The starting design was a 77-residue helical minibinder set against a DUF192 domain-containing protein from an unclassified Aminobacterium.

Target sequence: MDIRRFRNKRPYKILNSRGDVIFSPLYFADSFSSRFMGLMFVPLPNLPWGIILKPCNAIHTIGMRFNLDVFFLDDNNQVLEIRRDVTPWSLCRNKKARSVLECPAGNIPLNEINIGSQIFFEDSF

Starting binder: MNILSKKLRKELIDIAAKHGVSEEEFQRVLEAAEKRGNKKAIKMVIRAMKIHLEHDPDKEEGKRSIKKLDEIEKELD

Here is the predicted structure of the unmutated complex.
Amino acid sequence: MDIRRFRNKRPYKILNSRGDVIFSPLYFADSFSSRFMGLMFVPLPNLPWGIILKPCNAIHTIGMRFNLDVFFLDDNNQVLEIRRDVTPWSLCRNKKARSVLECPAGNIPLNEINIGSQIFFEDSF
Amino acid sequence: MNILSKKLRKELIDIAAKHGVSEEEFQRVLEAAEKRGNKKAIKMVIRAMKIHLEHDPDKEEGKRSIKKLDEIEKELD
């Protein structure tokens, strides 16, 4: 399945505490089906994009066609843990997390988001 | 190969459908796991379902589905 799973979803962007856009577009996965299916079977797109799974404290990479960068967030959208280059067919969990951001590996430059970073989400309209 | 019996496959499909994953989509997931040729991939699918059922807004339905998934996982051994 391609990006069609999010075709009718409103895109968001990620900002830092200074208001700079770090990453866009981002889609929310907030149902069992959208969280479970995630980016499964999606081919790597020409343009960066990602998803945030909420509520969520764990992810899988079943059926992924590319490596993921995974960011575990607390209730205040502060970064608890970062796992880069997670390969397909993996499971990752952080019991303290309340949401998880995933994107293709390398879409968010090193040091743009660090442990403890405050992240903000805005409607892309 | 009989990694996943017809009975267990149907039970998994029914649980996934109850929570909004169509039979067609979930069959694709199961086929991908089966192509890996071992029980580990099927168990990973089961564990991934449990992970996301923990946050089901209907807590009782989520718990019932997790319990059924635990039973299926044990039967794979």

The binder's second and third helices covered a largely hydrophobic surface. On helix 2, Val29 lay against the target's Phe36, Met37, Met40 and Phe41. On helix 3, Met44 met the target's Ile62, Trp89 and Leu91, while His52 packed against its Phe32, Arg35 and Phe36. The binder's Glu54 added a salt bridge to target Arg93.

All structures and binding effects here were computed, and experiments would be needed to confirm them. Mutations always refer to the binder, and each design was compared with its parent, the best design up to that point.

## Design 1: Along helix 3

With R47W, I51V and E54R, predicted binding was about unchanged. The tryptophan kept the contact with target Leu91 and added Ala58, which the valine also touched. Arg54, however, replaced the salt bridge to target Arg93 with a like-charge pairing. Extra packing may have offset that repulsion. The starting design remained the parent.

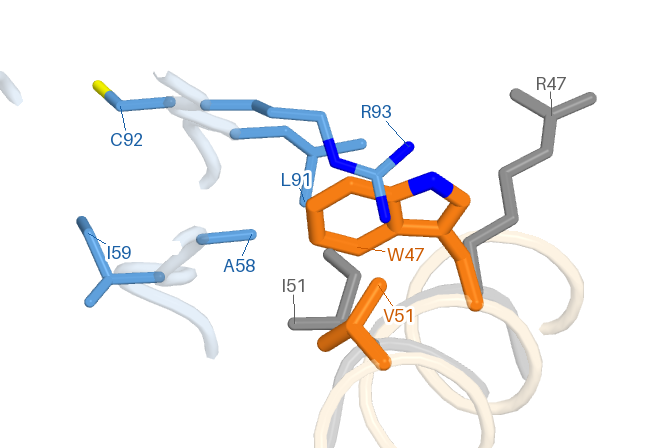
R47W and I51V near target Ala58, Leu91 and Arg93, with old side chains gray, new ones orange and target residues blue. Dashes in these pictures mark polar contacts in a single prediction; the discussion ignores those that don't recur across predictions.

## Design 2: Positions 28, 47 and 51

R28Y, R47N and I51V were together predicted to weaken binding. Tyr28 stayed on target Phe41 and removed a positive charge near Arg65, while Val51 still met Ala58. But the short, polar Asn47 only grazed target Leu91, where arginine's long chain had packed, a possible source of the loss.

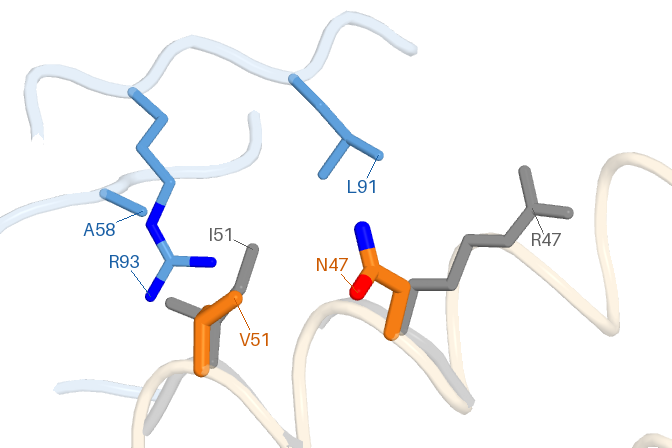
I51V and R47N beside target Ala58, Leu91 and Arg93.

## Design 3: Positions 33, 36 and 49

The calculation strongly disfavored A33M, R36I and M49T. Both helix 2 replacements still touched target Trp89, and Met33 added Ile62. Yet Thr49 and the unchanged Val29 both lost target Phe36, and the binder's Arg28 came near target Arg4. Poorer coverage of the Phe36 ring probably contributed.

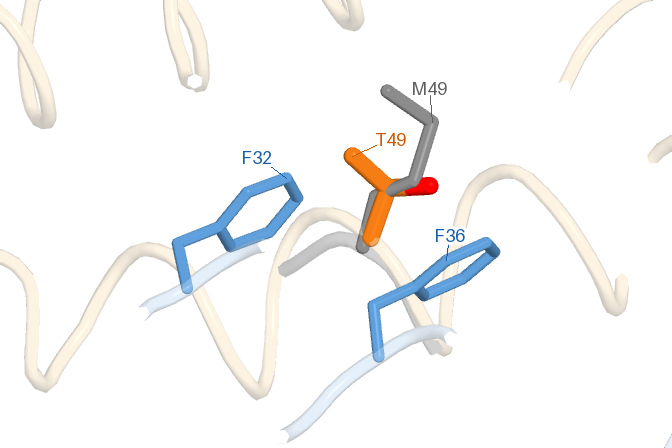
M49T with target Phe32 and Phe36.

## Design 4: Three alanines

A32I, A41L and A48T were predicted to destabilize the complex greatly. Each larger side chain kept its target partners, and Ile32 gained Trp89, but the binder's Val29 again lost target Phe36. Added bulk in a close fit may have pushed the helices out of position.

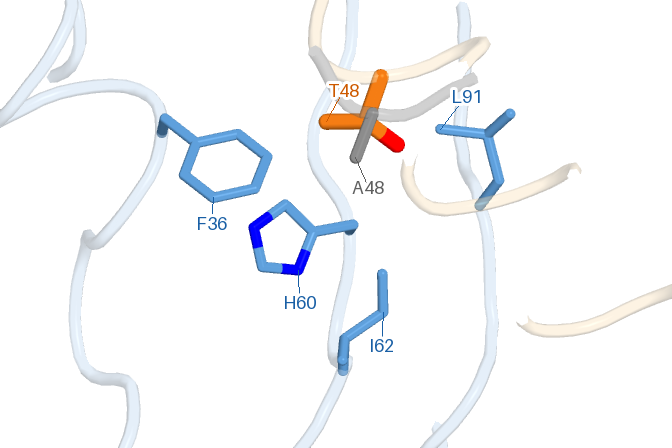
A48T among target Phe36, His60, Ile62 and Leu91.

## Design 5: Positions 32, 52 and 53

The combination of A32R, H52Y and L53V was expected to hurt. Tyr52 reached further, hydrogen bonding to the target backbone at Ala58 and His60, and Val53 stayed on Phe32. Arg32 bonded to the backbone of target Gly63 but sat near the positive Arg65. Meanwhile the hydrogen bond to target Arg35 disappeared, binder Ala48 lost Phe36, and binder Met49 lost Phe32. The new bonds apparently did not repay those costs.

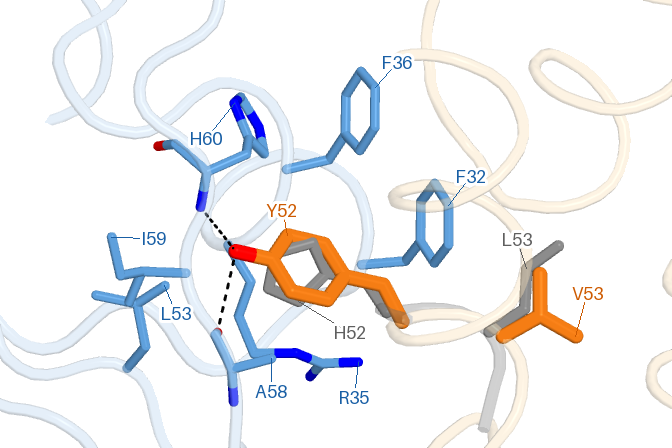
H52Y and L53V with target Phe32, Arg35, Phe36, Ala58 and His60.

## Design 6: Positions 28, 36 and 51

A design carrying R28A, R36E and I51V was predicted to bind more weakly. The new residues still met target Phe41, Trp89 and Ala58, respectively, and the charge pairing with Arg65 was gone. The likelier trouble was indirect: the binder's Met44 and Arg47 both came off target Leu91.

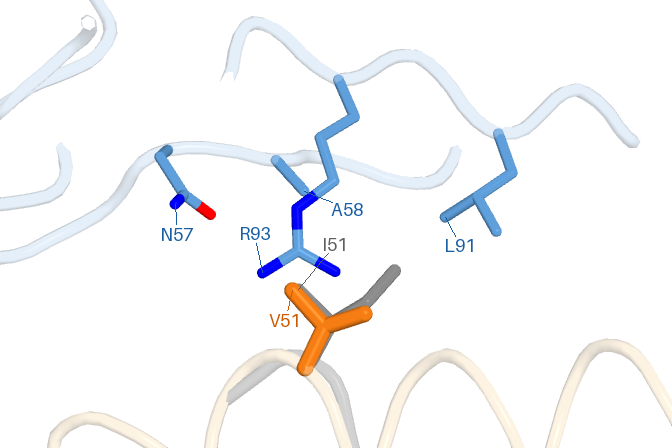
I51V near target Asn57, Ala58, Leu91 and Arg93.

## Design 7: Positions 25, 29 and 54

E25V, V29I and E54D were disfavored by the calculation. Val25 picked up target Met37 as Ile29 gave it up. Asp54, a carbon shorter than glutamate, made no lasting target contact, suggesting that the salt bridge to Arg93 needed reach as well as charge.

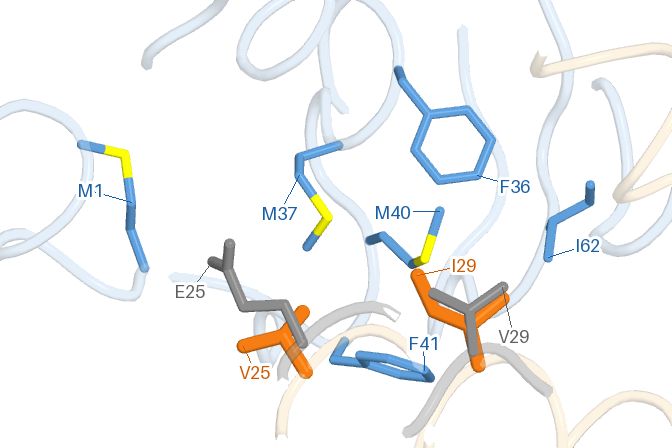
V29I and E25V with target Phe36, Met37, Met40 and Phe41.

## Design 8: Positions 38, 44 and 48

With N38K, M44L and A48G, the binder was predicted to bind more tightly. Position 38 had no stable target contact before or after. Leu44 kept methionine's partners, target Ile62, Trp89 and Leu91. Gly48 only brushed Phe36, His60 and Ile62, while the binder's Ile51 gained target Ile59.

Removing the alanine's methyl group may have let helix 3 settle closer, consistent with the poor showing of the Thr48 design, though neither change was tested alone. This became the parent, with all three mutations carried forward.

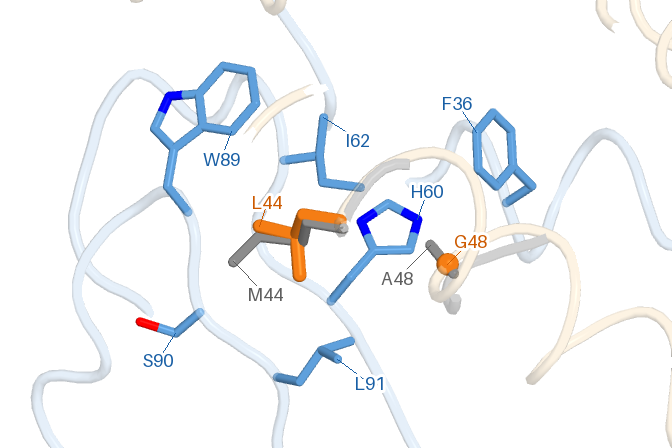
M44L and A48G with target Phe36, His60, Ile62, Trp89 and Leu91.

## Design 9: Positions 25, 36 and 51

Predicted binding was much weaker after E25Q, R36I and I51W. In the new parent, Glu25 formed a salt bridge with target Arg5, which neutral glutamine could not keep. Ile36 stayed on target Trp89, while the bulky Trp51 traded Ile59 for Leu91 and Arg93. Either loss could have mattered.

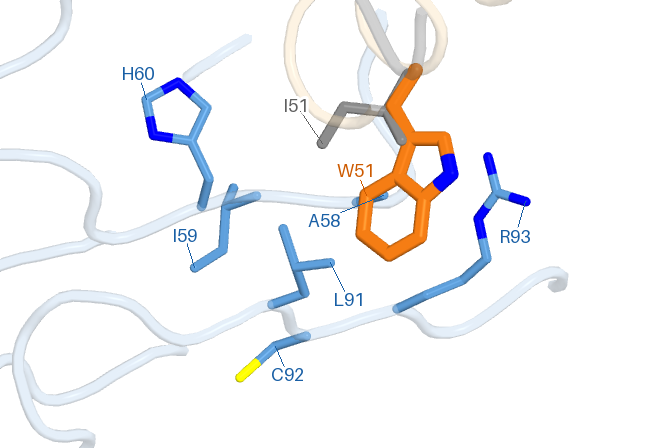
I51W with target Ala58, Ile59, Leu91 and Arg93.

## Design 10: Positions 21, 32 and 51

V21T, A32V and I51Q were predicted to destabilize the complex. Thr21 and the backbone of binder Gly20 gained hydrogen bonds to target Ser33, and Val32 kept Phe41 and Trp89. However, Thr21 lost target Phe32 and Gln51 lost Ile59. Exchanging hydrophobic packing for polar contacts seemed a poor trade here.

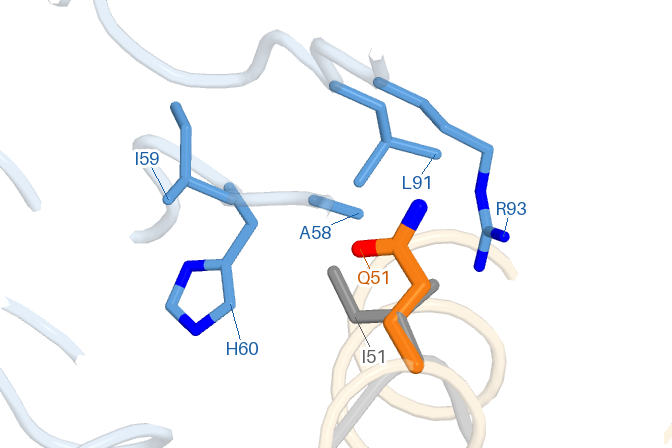
I51Q near target Ala58, Ile59 and His60.

## Design 11: Positions 28, 49 and 52

R28V, M49W and H52V were expected to hurt considerably. All three kept their packing partners on the target, but Val52 lacked histidine's hydrogen bonding to Arg35, and the binder's Arg47 left target Leu91. Tryptophan may also have fitted less easily than flexible methionine against target Phe32 and Phe36.

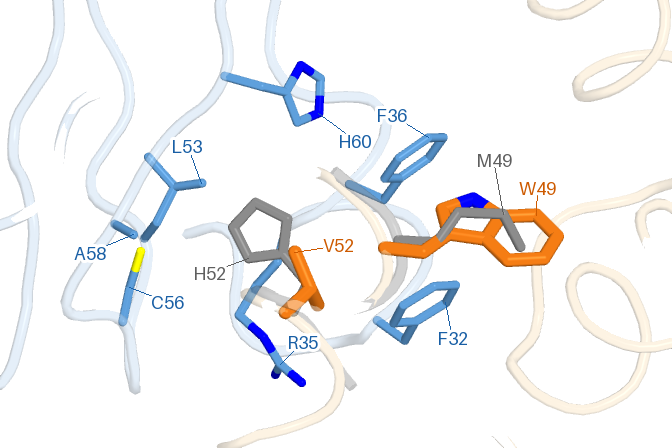
H52V and M49W with target Phe32, Arg35 and Phe36.

## Design 12: Along helix 2

R28V, V29W and R36E were heavily disfavored, and the calculation could not place the binder reliably. The parent's Val29 had nestled among target Phe36, Met37, Met40 and Phe41. Tryptophan might have overfilled that site, but there were no dependable new contacts to check this against.

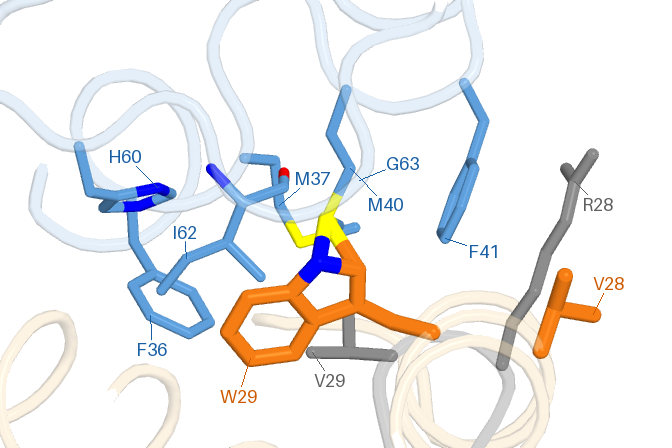
V29W and R28V with target Phe36, Met37, Met40 and Phe41.

## Design 13: Positions 28, 33 and 51

The design with R28M, A33V and I51Y was predicted to bind more weakly. Met28 and Val33 kept target Phe41 and Trp89, respectively. Like tryptophan before it, Tyr51 reached target Leu91 and Arg93 but lost Ile59. The binder's Val29 also slipped off target Phe36, again suggesting a disturbed fit.

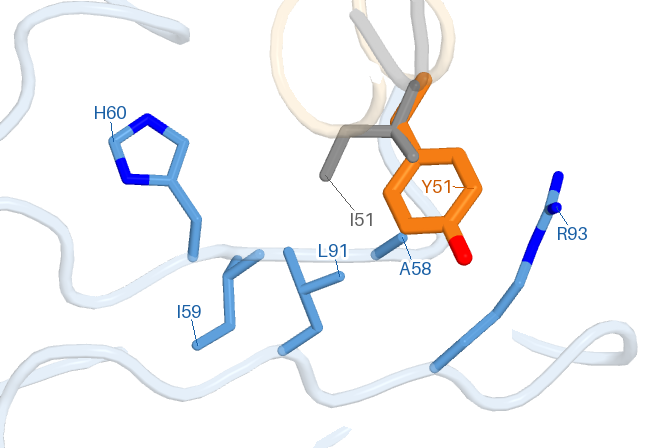
I51Y with target Ala58, Ile59, Leu91 and Arg93.

## Design 14: Positions 25, 44 and 53

A large destabilization was predicted for E25L, L44Y and L53F. Leu25 exchanged the salt bridge to target Arg5 for packing on Met37, and Phe53 stayed on Phe32. Tyr44 lost target Leu91, while binder Ala32 lost Trp89 and binder Ile51 lost Ile59. The rigid tyrosine ring may have suited this site less well than an aliphatic chain.

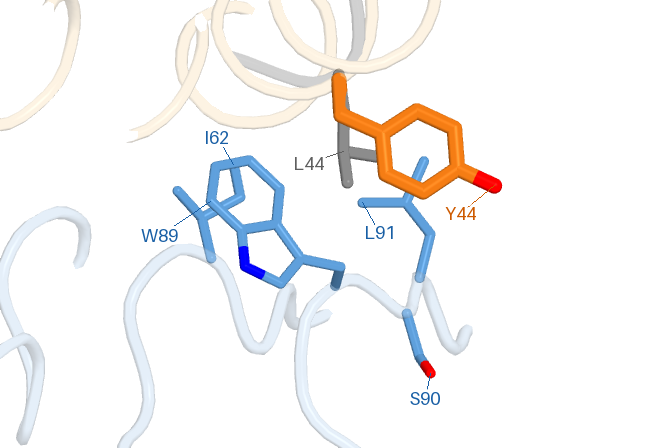
L44Y with target Ile62, Trp89, Ser90 and Leu91.

## Design 15: Positions 41, 51 and 54

A41P, I51A and E54D were expected to hurt binding. Pro41 still met target Trp89 and binder Leu44 gained Ser90, but binder Arg47 lost Leu91. Ala51 hardly reached target Ala58, and aspartate again failed to bridge to Arg93. Shortening both side chains probably loosened this end of helix 3.

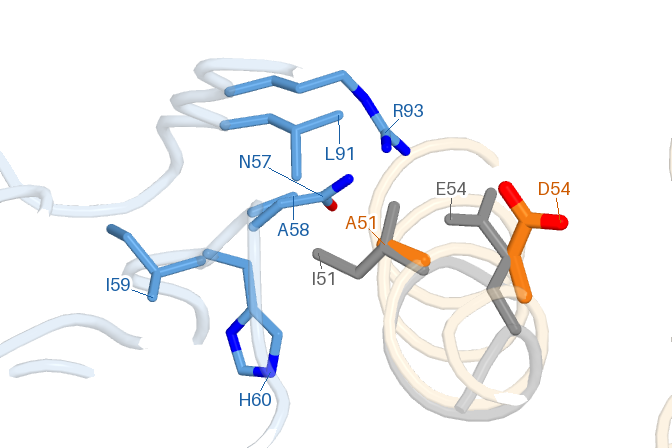
I51A and E54D near target Ala58, Ile59 and Arg93.

## Design 16: Positions 2, 41 and 56

N2M, A41D and D56V were predicted to stabilize the complex. Position 2 remained without a lasting target contact, and Asp41 met target Trp89 as alanine had, so their contacts explained little. Val56, in the loop after helix 3, packed on target Phe32, where aspartate had made no stable contact. That hydrophobic addition was a plausible contributor, though it was not tested alone. All three mutations were kept.

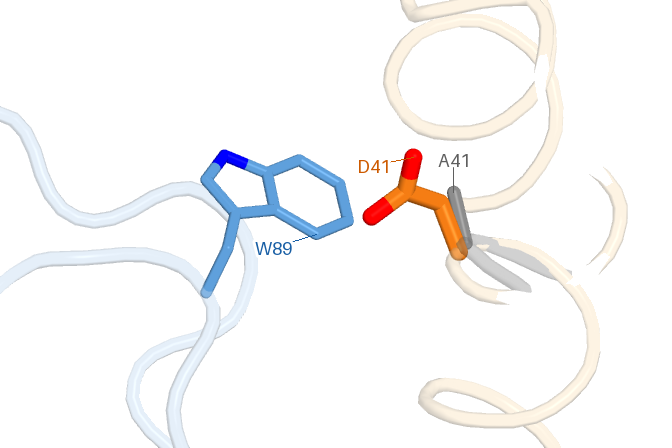
A41D beside target Trp89.

## What the predictions favored

Design 16 was the best overall, predicted to bind far more tightly than the start. It carried N2M, N38K, A41D, M44L, A48G and D56V, and its interface was modelled with confidence.

Final binder: MMILSKKLRKELIDIAAKHGVSEEEFQRVLEAAEKRGKKKDIKLVIRGMKIHLEHVPDKEEGKRSIKKLDEIEKELD

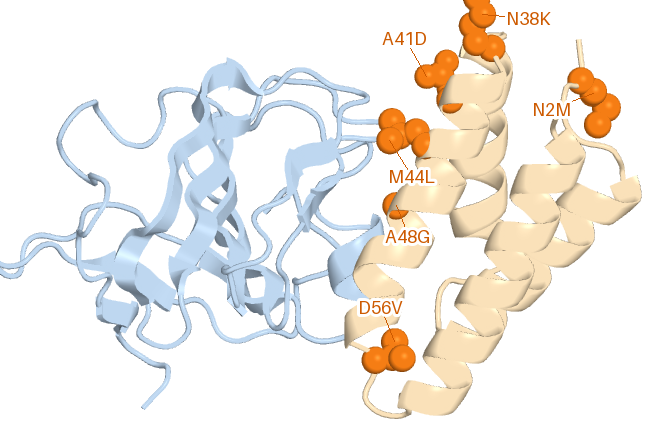
The final complex, with the target pale blue, the binder pale orange and side chains that differ from the start as orange spheres.

Because mutations came in groups, the preferences at single positions remained inferences. The predictions favored close hydrophobic coverage of target Phe32 and Phe36, supplied by binder Val21, Val29, Met49, Leu53 and Val56. They also favored an aliphatic side chain at binder position 44 against target Ile62, Trp89 and Leu91, very little bulk at 48, and isoleucine at 51 against target Ala58 and Ile59. Among polar residues, the best design kept His52 hydrogen bonded to target Arg35, and Glu54 long enough to reach target Arg93.

The calculation generally disfavored designs that put aromatic rings at binder positions 29, 44, 49 or 51, enlarged the alanines at 32, 33 or 48, or gained hydrogen bonds at the expense of existing packing. Above all, it favored side chains sized to keep the binder seated on the target's Phe32, Phe36 and Leu91.